The target is a methyl-accepting transducer domain-containing protein from Hyphomicrobiales.

Target sequence: MRKIEASSSEVANIISVIDEIAFQTNLLALNAGVEAARAGEAGKGFAVVAQEVRELAQRSAKAAKEIKDLIRNSSVEVGTGVKLVSDTGEALTTISQFIVTMNQHMDSIATSAKEQSIGLAEVNTAVNQMQFLRGSGNRRQARQ

Starting antibody Fv, numbered sequentially along each chain: VH: QVQLQHSGGGLEQPGGSLRISCAASGFSISDYVMSWVRQAPGKGLQWVSTIIGWSGITHYADSVRGRFTVSRDTSKNMVYLQMNSLRVEDTALYYCVKISARSHFWGQGTLVTVSS VL: DIQMTQSPATLSVSPGETVTLSCRASQSVSDYLAWYRHKAGQAPMILVSGASILQSGAPARFSGSGYGTEFTLTITSLQSEDFAVYYCLQYFSPRFTFGQGTKVEVK

Folding the sequences together gives this model.
Amino acid sequence: MRKIEASSSEVANIISVIDEIAFQTNLLALNAGVEAARAGEAGKGFAVVAQEVRELAQRSAKAAKEIKDLIRNSSVEVGTGVKLVSDTGEALTTISQFIVTMNQHMDSIATSAKEQSIGLAEVNTAVNQMQFLRGSGNRRQARQ
Amino acid sequence: QVQLQHSGGGLEQPGGSLRISCAASGFSISDYVMSWVRQAPGKGLQWVSTIIGWSGITHYADSVRGRFTVSRDTSKNMVYLQMNSLRVEDTALYYCVKISARSHFWGQGTLVTVSS
Amino acid sequence: DIQMTQSPATLSVSPGETVTLSCRASQSVSDYLAWYRHKAGQAPMILVSGASILQSGAPARFSGSGYGTEFTLTITSLQSEDFAVYYCLQYFSPRFTFGQGTKVEVK
């Protein structure tokens, strides 16, 4: 996106130079046409050329303006794209933060699950010891 | 960054001569149209003369033709207006103006007073 | 020479109003038409060039339009600094000409 913006700016600068050349050519052609008219019959061919140059200059200026407008519209579209990319980046940052938070919760859950497993194993051992003692006591009772 | 700095204004008598100048910076005067515009007290803006940048061709208002000469020194980036055979009606604030196809820039002006 | 005629000569308006100034050329000037605002004691300030191109430093409330012989400058929501004289300039012909000016004054 930034390279496209830089290239558009360079083209806009070139078009501005062309626009200025067209402007000054228009002024020079008008002056040449006046001088051709002052030369009378001798200047008739020159007057035709001067008018054609002036018309070409005006067409060039119009074309430069049209290109400049197209570049400006393209720059607006690029700017919109840059904003969308930036908004997406912000959303991705938010999602990344949620993932980090989720990982922290998962670590806590894993730790709690491990502690529960250890505790269950200790209870199971104690229960087995009590059943062994009750089994032993039941055999003694069965004798008397 | 674009600057037009005036000098050379002042008081002169009818029939006298004065040269005013305009120092340009931030651009080359060879690439643009440079003009002199004046405003007399209580009057509107009046175009005086023009020098076309890349060709050097000059144009003058009828009221100053034959009396004023616009010129330039491209190596110093300076535009000049030589005013001869001055008249009371030439009294005005004189502006140097950069004229391009899509942008114009005006200097601050210099006062020329012609009185007896 | 190309004659530039501005109308109206004087316009009396209140701050905050929207106004339209006119400039008519005696022959086509294409879009080589500029608008200036001139307050007493200051250099003229360019507002618009190329008939419609708002200049850097010119307030956004100004807009220009036109092509050929008829041009307008529109000022929306007039501010106190806008009470001034406005000039159009044709720079199509190398013998440049200004209109006579339109004075915008407080009502």

All structures and binding outcomes described here are computed predictions, not measurements.

The first variant combines light-chain Y32→L, Y91→D and F92→W, and is predicted to diminish binding sharply. In the parent sequence both tyrosines pack against target F23, while light-chain F92 lies against target R54 and Q58 and hydrogen-bonds through its backbone to target N26. The variant has no reliable pose, but replacing the rings around a phenylalanine with a leucine and a charge is plausibly costly.

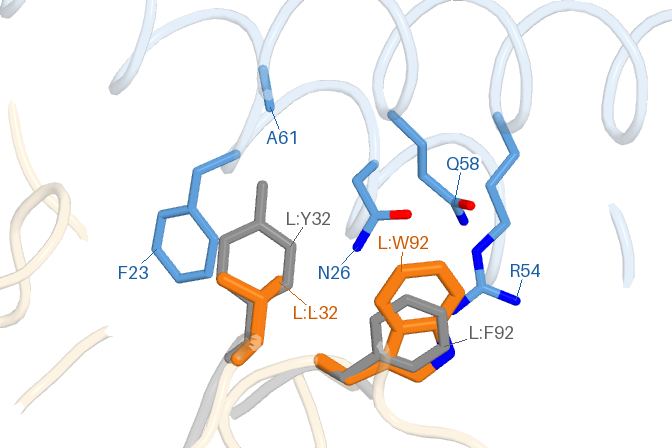
Light-chain F92→W and Y32→L overlaid on the parent pose near target F23, N26, R54 and Q58, with old side chains gray, new ones orange and target residues blue. In every panel, a dashed line is a polar contact in that particular model; the description keeps to bonds found in a majority of the models.

Heavy-chain G53→Q, I57→M and S100→H, with light-chain Y91→W, come out behind in the prediction. The tryptophan still meets target F23, but the glutamine finds no stable partner and the histidine only grazes the surface. Heavy-chain residue 57 shifts from target L28 to N31, and heavy-chain I52 also leaves L28, so reduced hydrophobic burial may contribute.

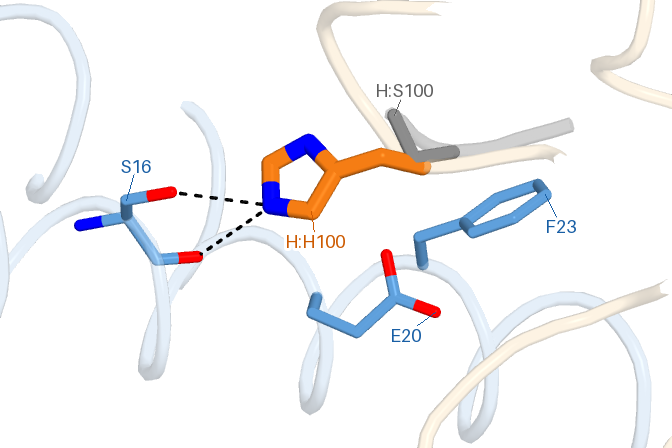
Heavy-chain S100→H beside target S16, E20 and F23.

Heavy-chain Y32→T, V33→H and S100→Y together are predicted to diminish binding greatly. The original tyrosine rests on target E20 and the valine on target F23 and Q24, with the serine at the fringe. No dependable pose emerges, so crowding by the new rings is only a conjecture.

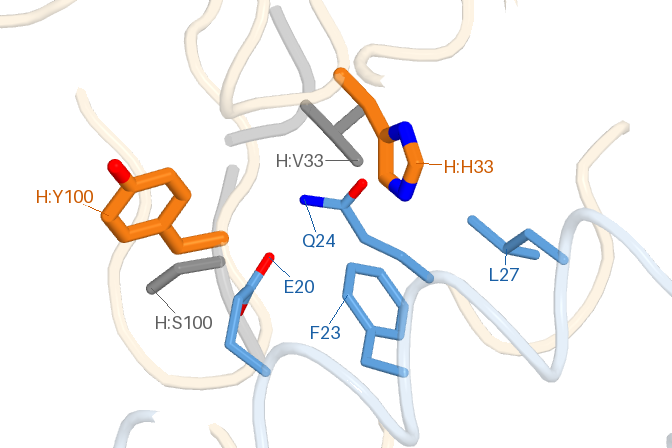
Heavy-chain V33→H and S100→Y near target E20, F23, Q24 and L27.

A variant carrying heavy-chain G53→S, W54→G and S100→I and light-chain F96→Y falls behind in the prediction. Heavy-chain W54 covers target I21 and Q24, a surface glycine cannot fill, and the new light-chain tyrosine loosens the packing on target L27. The isoleucine's new contact with target E20 apparently does not compensate.

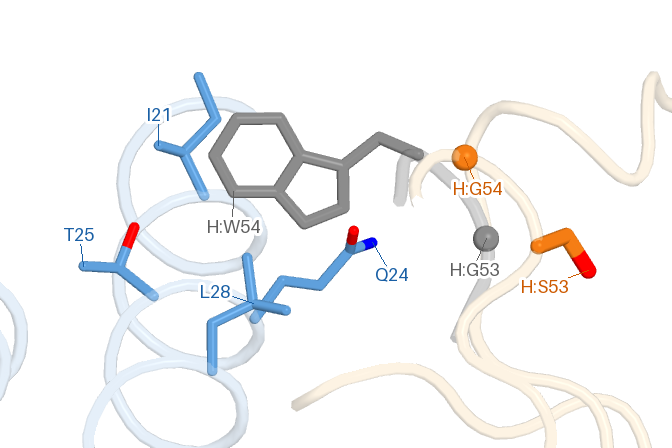
Heavy-chain W54→G and G53→S near target I21, Q24, T25 and L28.

Heavy-chain I52→Q, G53→S and I57→H, with light-chain S52→E, leave predicted binding about level, and the parent sequence is retained. In place of the isoleucines' packing on target L28, the glutamine hydrogen-bonds to target N31 and the histidine rests against it. The glutamate forms a salt bridge with target K65. Polar gains seem to balance hydrophobic losses.

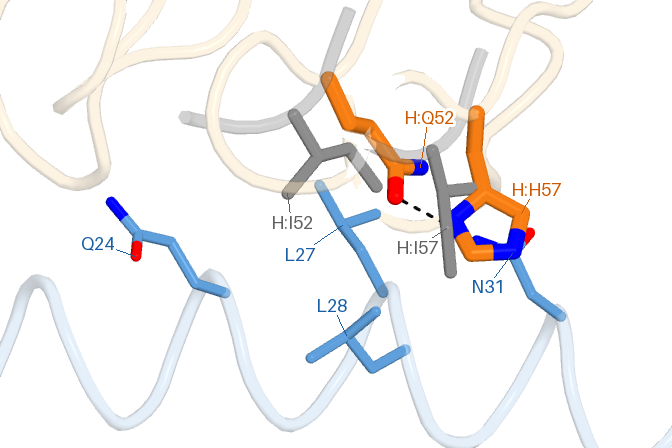
Heavy-chain I52→Q and I57→H near target L27, L28 and N31.

Combining heavy-chain D31→Y and G53→L with light-chain D31→E and F92→W is predicted to diminish binding. In the parent sequence, the heavy-chain D31 backbone bonds to target Q24, and light-chain D31 pairs with target K65. Every replacement is larger, but without a trustworthy pose the cause remains open.

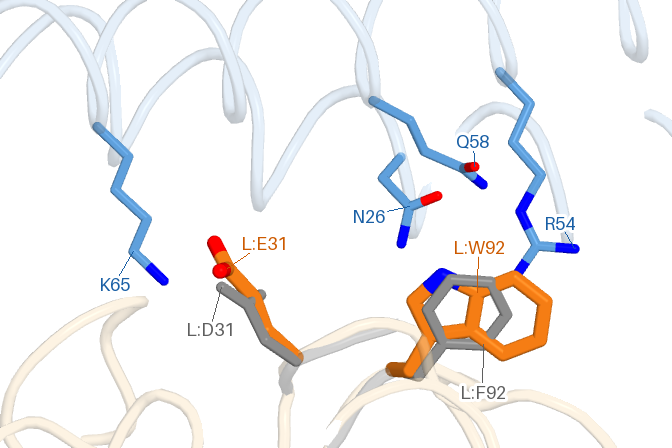
Light-chain F92→W and D31→E overlaid on the parent pose near target N26, R54, Q58 and K65.

With heavy-chain I57→S, A101→S and R102→Y and light-chain Y91→F, predicted binding is essentially unchanged, and the parent sequence stays. Heavy-chain S101 preserves the alanine's packing on target D19 and F23 and its backbone bond to E20, and the phenylalanine still meets target F23. The tyrosine trades the arginine's salt bridge with target D19 for packing on S16, suggesting that this bridge is dispensable here.

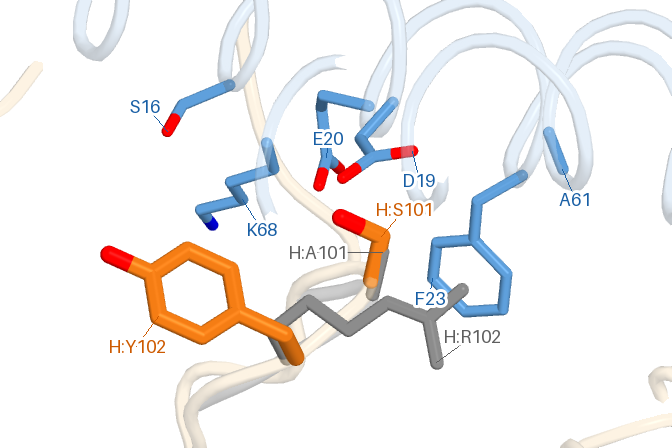
Heavy-chain A101→S and R102→Y near target S16, D19, E20 and F23.

Heavy-chain V33→F with light-chain Y32→T, F92→L and P94→F comes out far behind in the prediction. The substitutions remove rings that lie against target F23, R54 and Q58, and add bulk where valine touches target F23 and proline touches L27 and L30. The pose is too uncertain to show which matters.

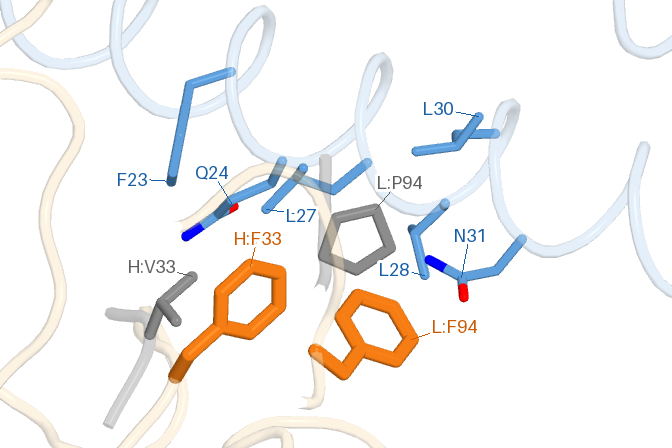
Heavy-chain V33→F and light-chain P94→F near target F23, Q24, L27 and L30.

Heavy-chain V33→L, I52→P and A101→K, with light-chain S93→D, are predicted to diminish binding. The lysine adds a salt bridge to target D19, but the leucine moves from target F23 and Q24 to L27, and the proline abandons target L28. An added charge pair seems insufficient to offset the disturbed packing.

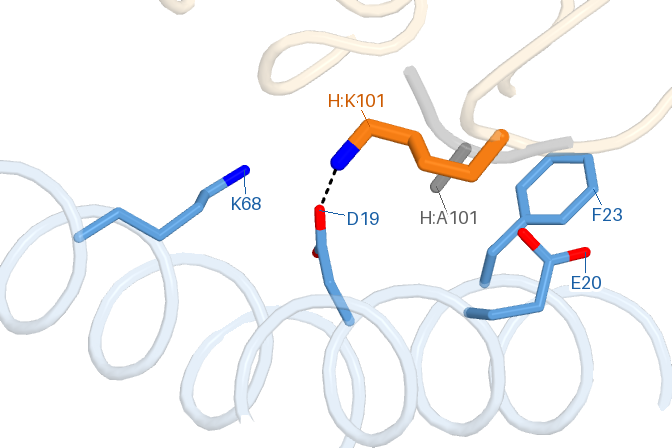
Heavy-chain A101→K near target D19, E20, F23 and K68.

Heavy-chain I57→D with light-chain Y32→W and P94→F is predicted to boost binding, and this variant becomes the parent sequence. Where the tyrosine packed only on target F23, the broader tryptophan also reaches A22, N26, Q58 and A61. The phenylalanine covers target L30 and N31 instead of L27 and L30, and the aspartate exchanges packing on target L28 for a hydrogen bond to the N31 amide. The wider aromatic coverage is a likely benefit, although no substitution is tested alone.

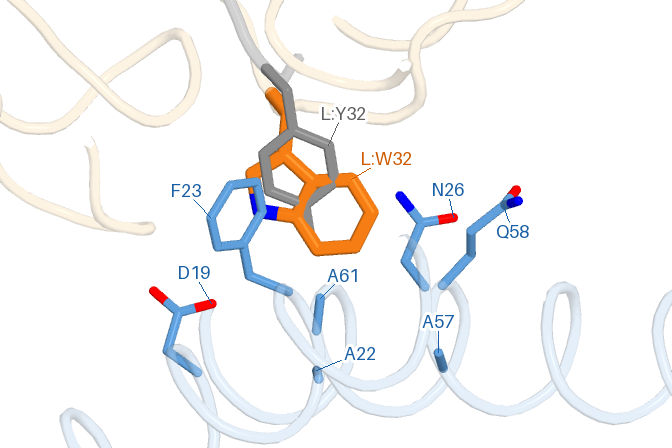
Light-chain Y32→W near target A22, F23, N26, Q58 and A61.

Heavy-chain Y32→F and A101→F, with light-chain F92→N and F94→T, come out behind the new parent sequence in the prediction. Heavy-chain F101 keeps the alanine's contacts, but neighbouring R102 loses its hold on target D19. The asparagine hydrogen-bonds to target R54 yet gives up the ring's packing on N26, R54 and Q58, and the threonine packs on target L27 and L30 rather than L30 and N31. Losing these light-chain rings may outweigh the polar bonding.

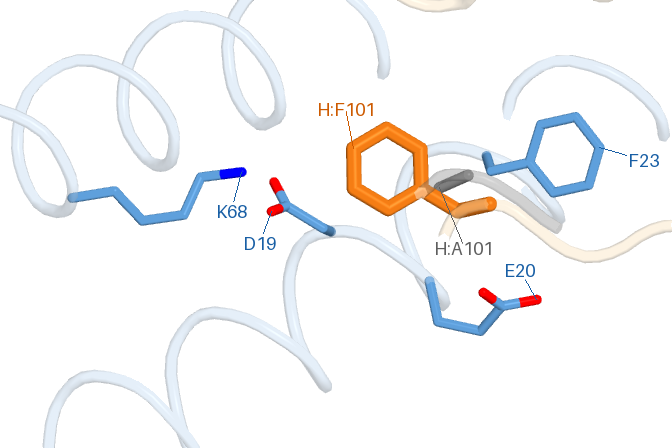
Heavy-chain A101→F near target D19, E20, F23 and K68.

Heavy-chain D31→E with light-chain S30→R and S93→D is predicted to diminish binding. The glutamate retains the backbone bond to target Q24, the arginine adds a hydrogen bond to target Q58, and the aspartate settles against target L30. A charge beside leucine may be unfavourable, and light-chain Y67 and F92 lose packing on target K62 and N26 respectively, but the contacts offer no clear explanation.

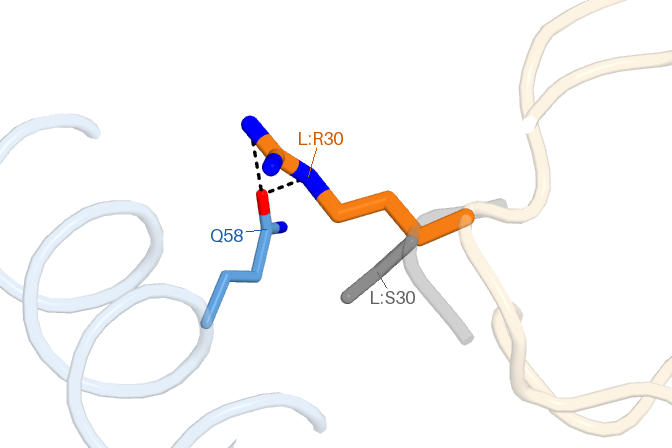
Light-chain S30→R beside target Q58.

Heavy-chain S55→E and I99→P, with light-chain A51→G and I53→T, come out ahead in the prediction and are carried forward into the parent sequence. Only the proline contacts the target steadily, packing on F23 as the isoleucine did. Elsewhere, heavy-chain V33 gains packing on target L27 and heavy-chain I52 on L27 and L28, while heavy-chain W54 withdraws from target Q24 and L27. The benefit may be indirect, perhaps through proline restraining CDR-H3.

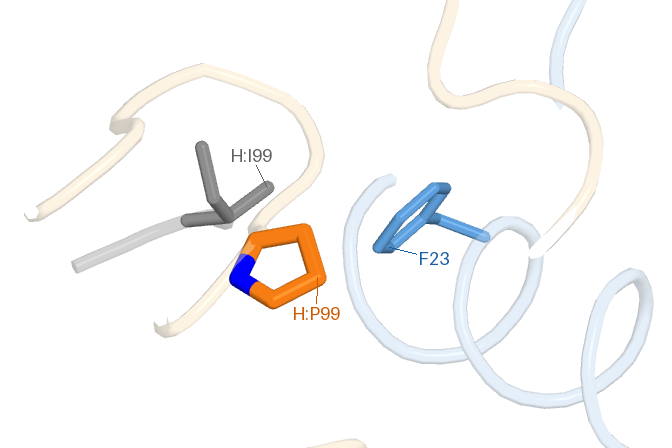
Heavy-chain I99→P beside target F23.

Heavy-chain I52→Y, D57→W and P99→L with light-chain Y91→P are predicted to diminish binding substantially. The new rings pack on the target's L27–L28 patch, but heavy-chain residues 57 and 59 both lose their hydrogen bonds to target N31. The light-chain proline still meets target F23, whereas the leucine merely brushes it. Extra bulk appears to be a poor exchange for these polar contacts and close fit.

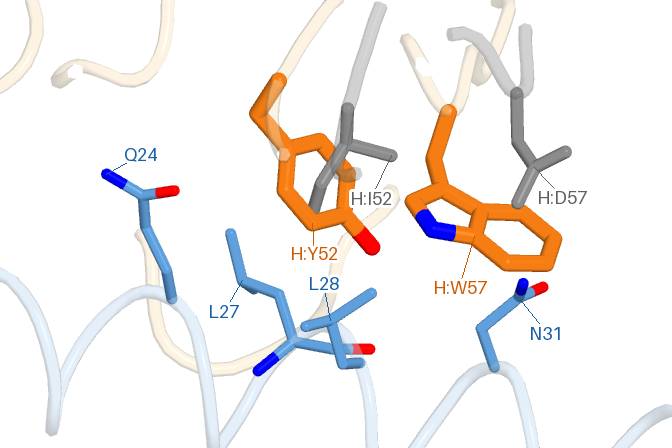
Heavy-chain I52→Y and D57→W near target Q24, L27, L28 and N31, with the parent binder overlaid on the new pose.

Heavy-chain Y32→H and A101→L with light-chain S93→T fall far behind in the prediction. The histidine and threonine gain packing on target E20 and L30 respectively. The leucine, however, touches target D19 and A61, losing the alanine's packing on E20 and F23 and its backbone bond to E20, which suggests that CDR-H3 has been displaced.

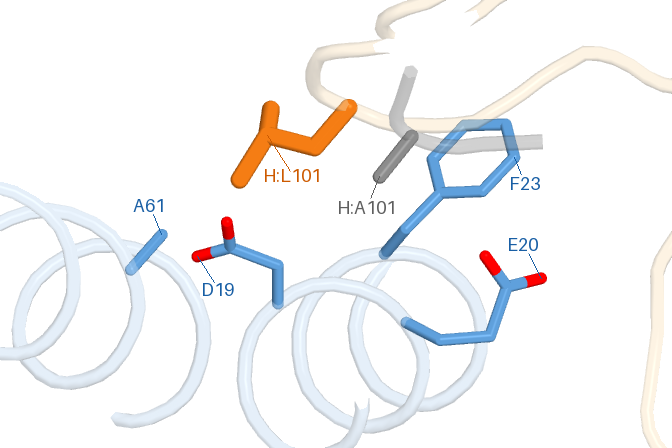
Heavy-chain A101→L near target D19, E20, F23 and A61.

Heavy-chain I52→G and S100→I with light-chain S93→Y are predicted to diminish binding severely. Glycine removes a side chain spanning target L27, L28 and N31, and bulky residues replace serines that only skim the target. Either a cavity or crowding could be responsible, as no credible pose is obtained.

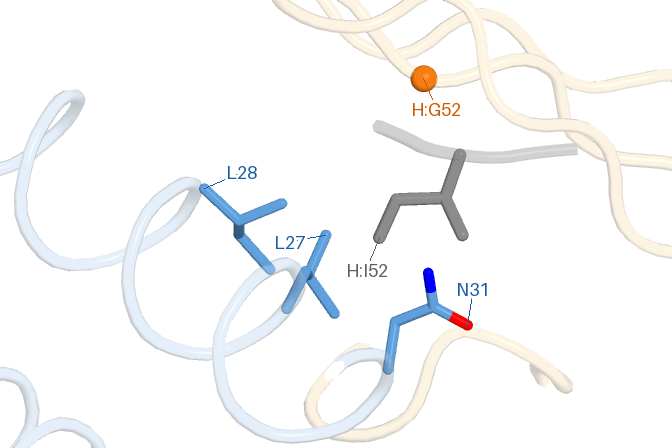
Heavy-chain I52→G near target L27, L28 and N31.

The best design overall therefore carries heavy-chain S55→E, I57→D and I99→P and light-chain Y32→W, A51→G, I53→T and P94→F. It comes out far ahead of the starting antibody in the prediction, with moderate confidence in the modelled interface.

Final sequence: VH: QVQLQHSGGGLEQPGGSLRISCAASGFSISDYVMSWVRQAPGKGLQWVSTIIGWEGDTHYADSVRGRFTVSRDTSKNMVYLQMNSLRVEDTALYYCVKPSARSHFWGQGTLVTVSS VL: DIQMTQSPATLSVSPGETVTLSCRASQSVSDWLAWYRHKAGQAPMILVSGGSTLQSGAPARFSGSGYGTEFTLTITSLQSEDFAVYYCLQYFSFRFTFGQGTKVEVK

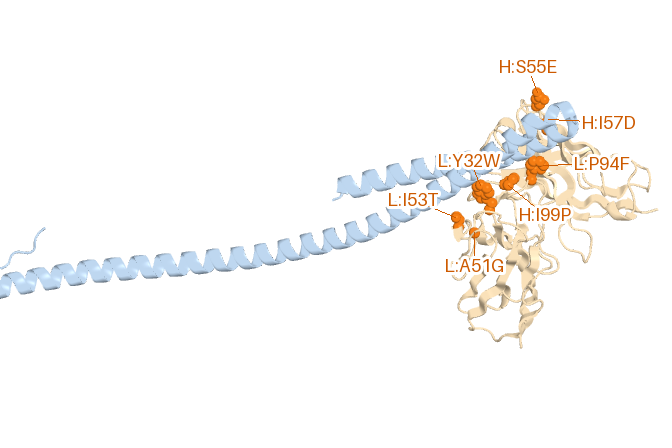
The final complex, with the target pale blue, the binder pale orange and side chains that differ from the start as orange spheres.

The predictions favour a binder that surrounds target F23 with aromatic rings at light-chain 32 and 91 and compact residues at heavy-chain 99 and 101, the latter bonding through its backbone to target E20. Heavy-chain V33 and I52 supply aliphatic cover for the target's L27–L28 patch, light-chain F94 covers target L30, and light-chain F92 lies against target R54 and Q58. Target N31 suits hydrogen-bonding partners such as heavy-chain D57 and H59, even though the aspartate sits near the like charge of target E35. Heavy-chain R102 pairs with target D19, but seems replaceable.

Because the substitutions come in groups, the cautions are inferences. The predictions disfavour removing the rings at light-chain 32, 91 and 92, enlarging heavy-chain 33 or 100, going beyond serine in size at heavy-chain 101, and reducing heavy-chain 52 or 54 to glycine. They give no support for adding salt bridges at the expense of close packing.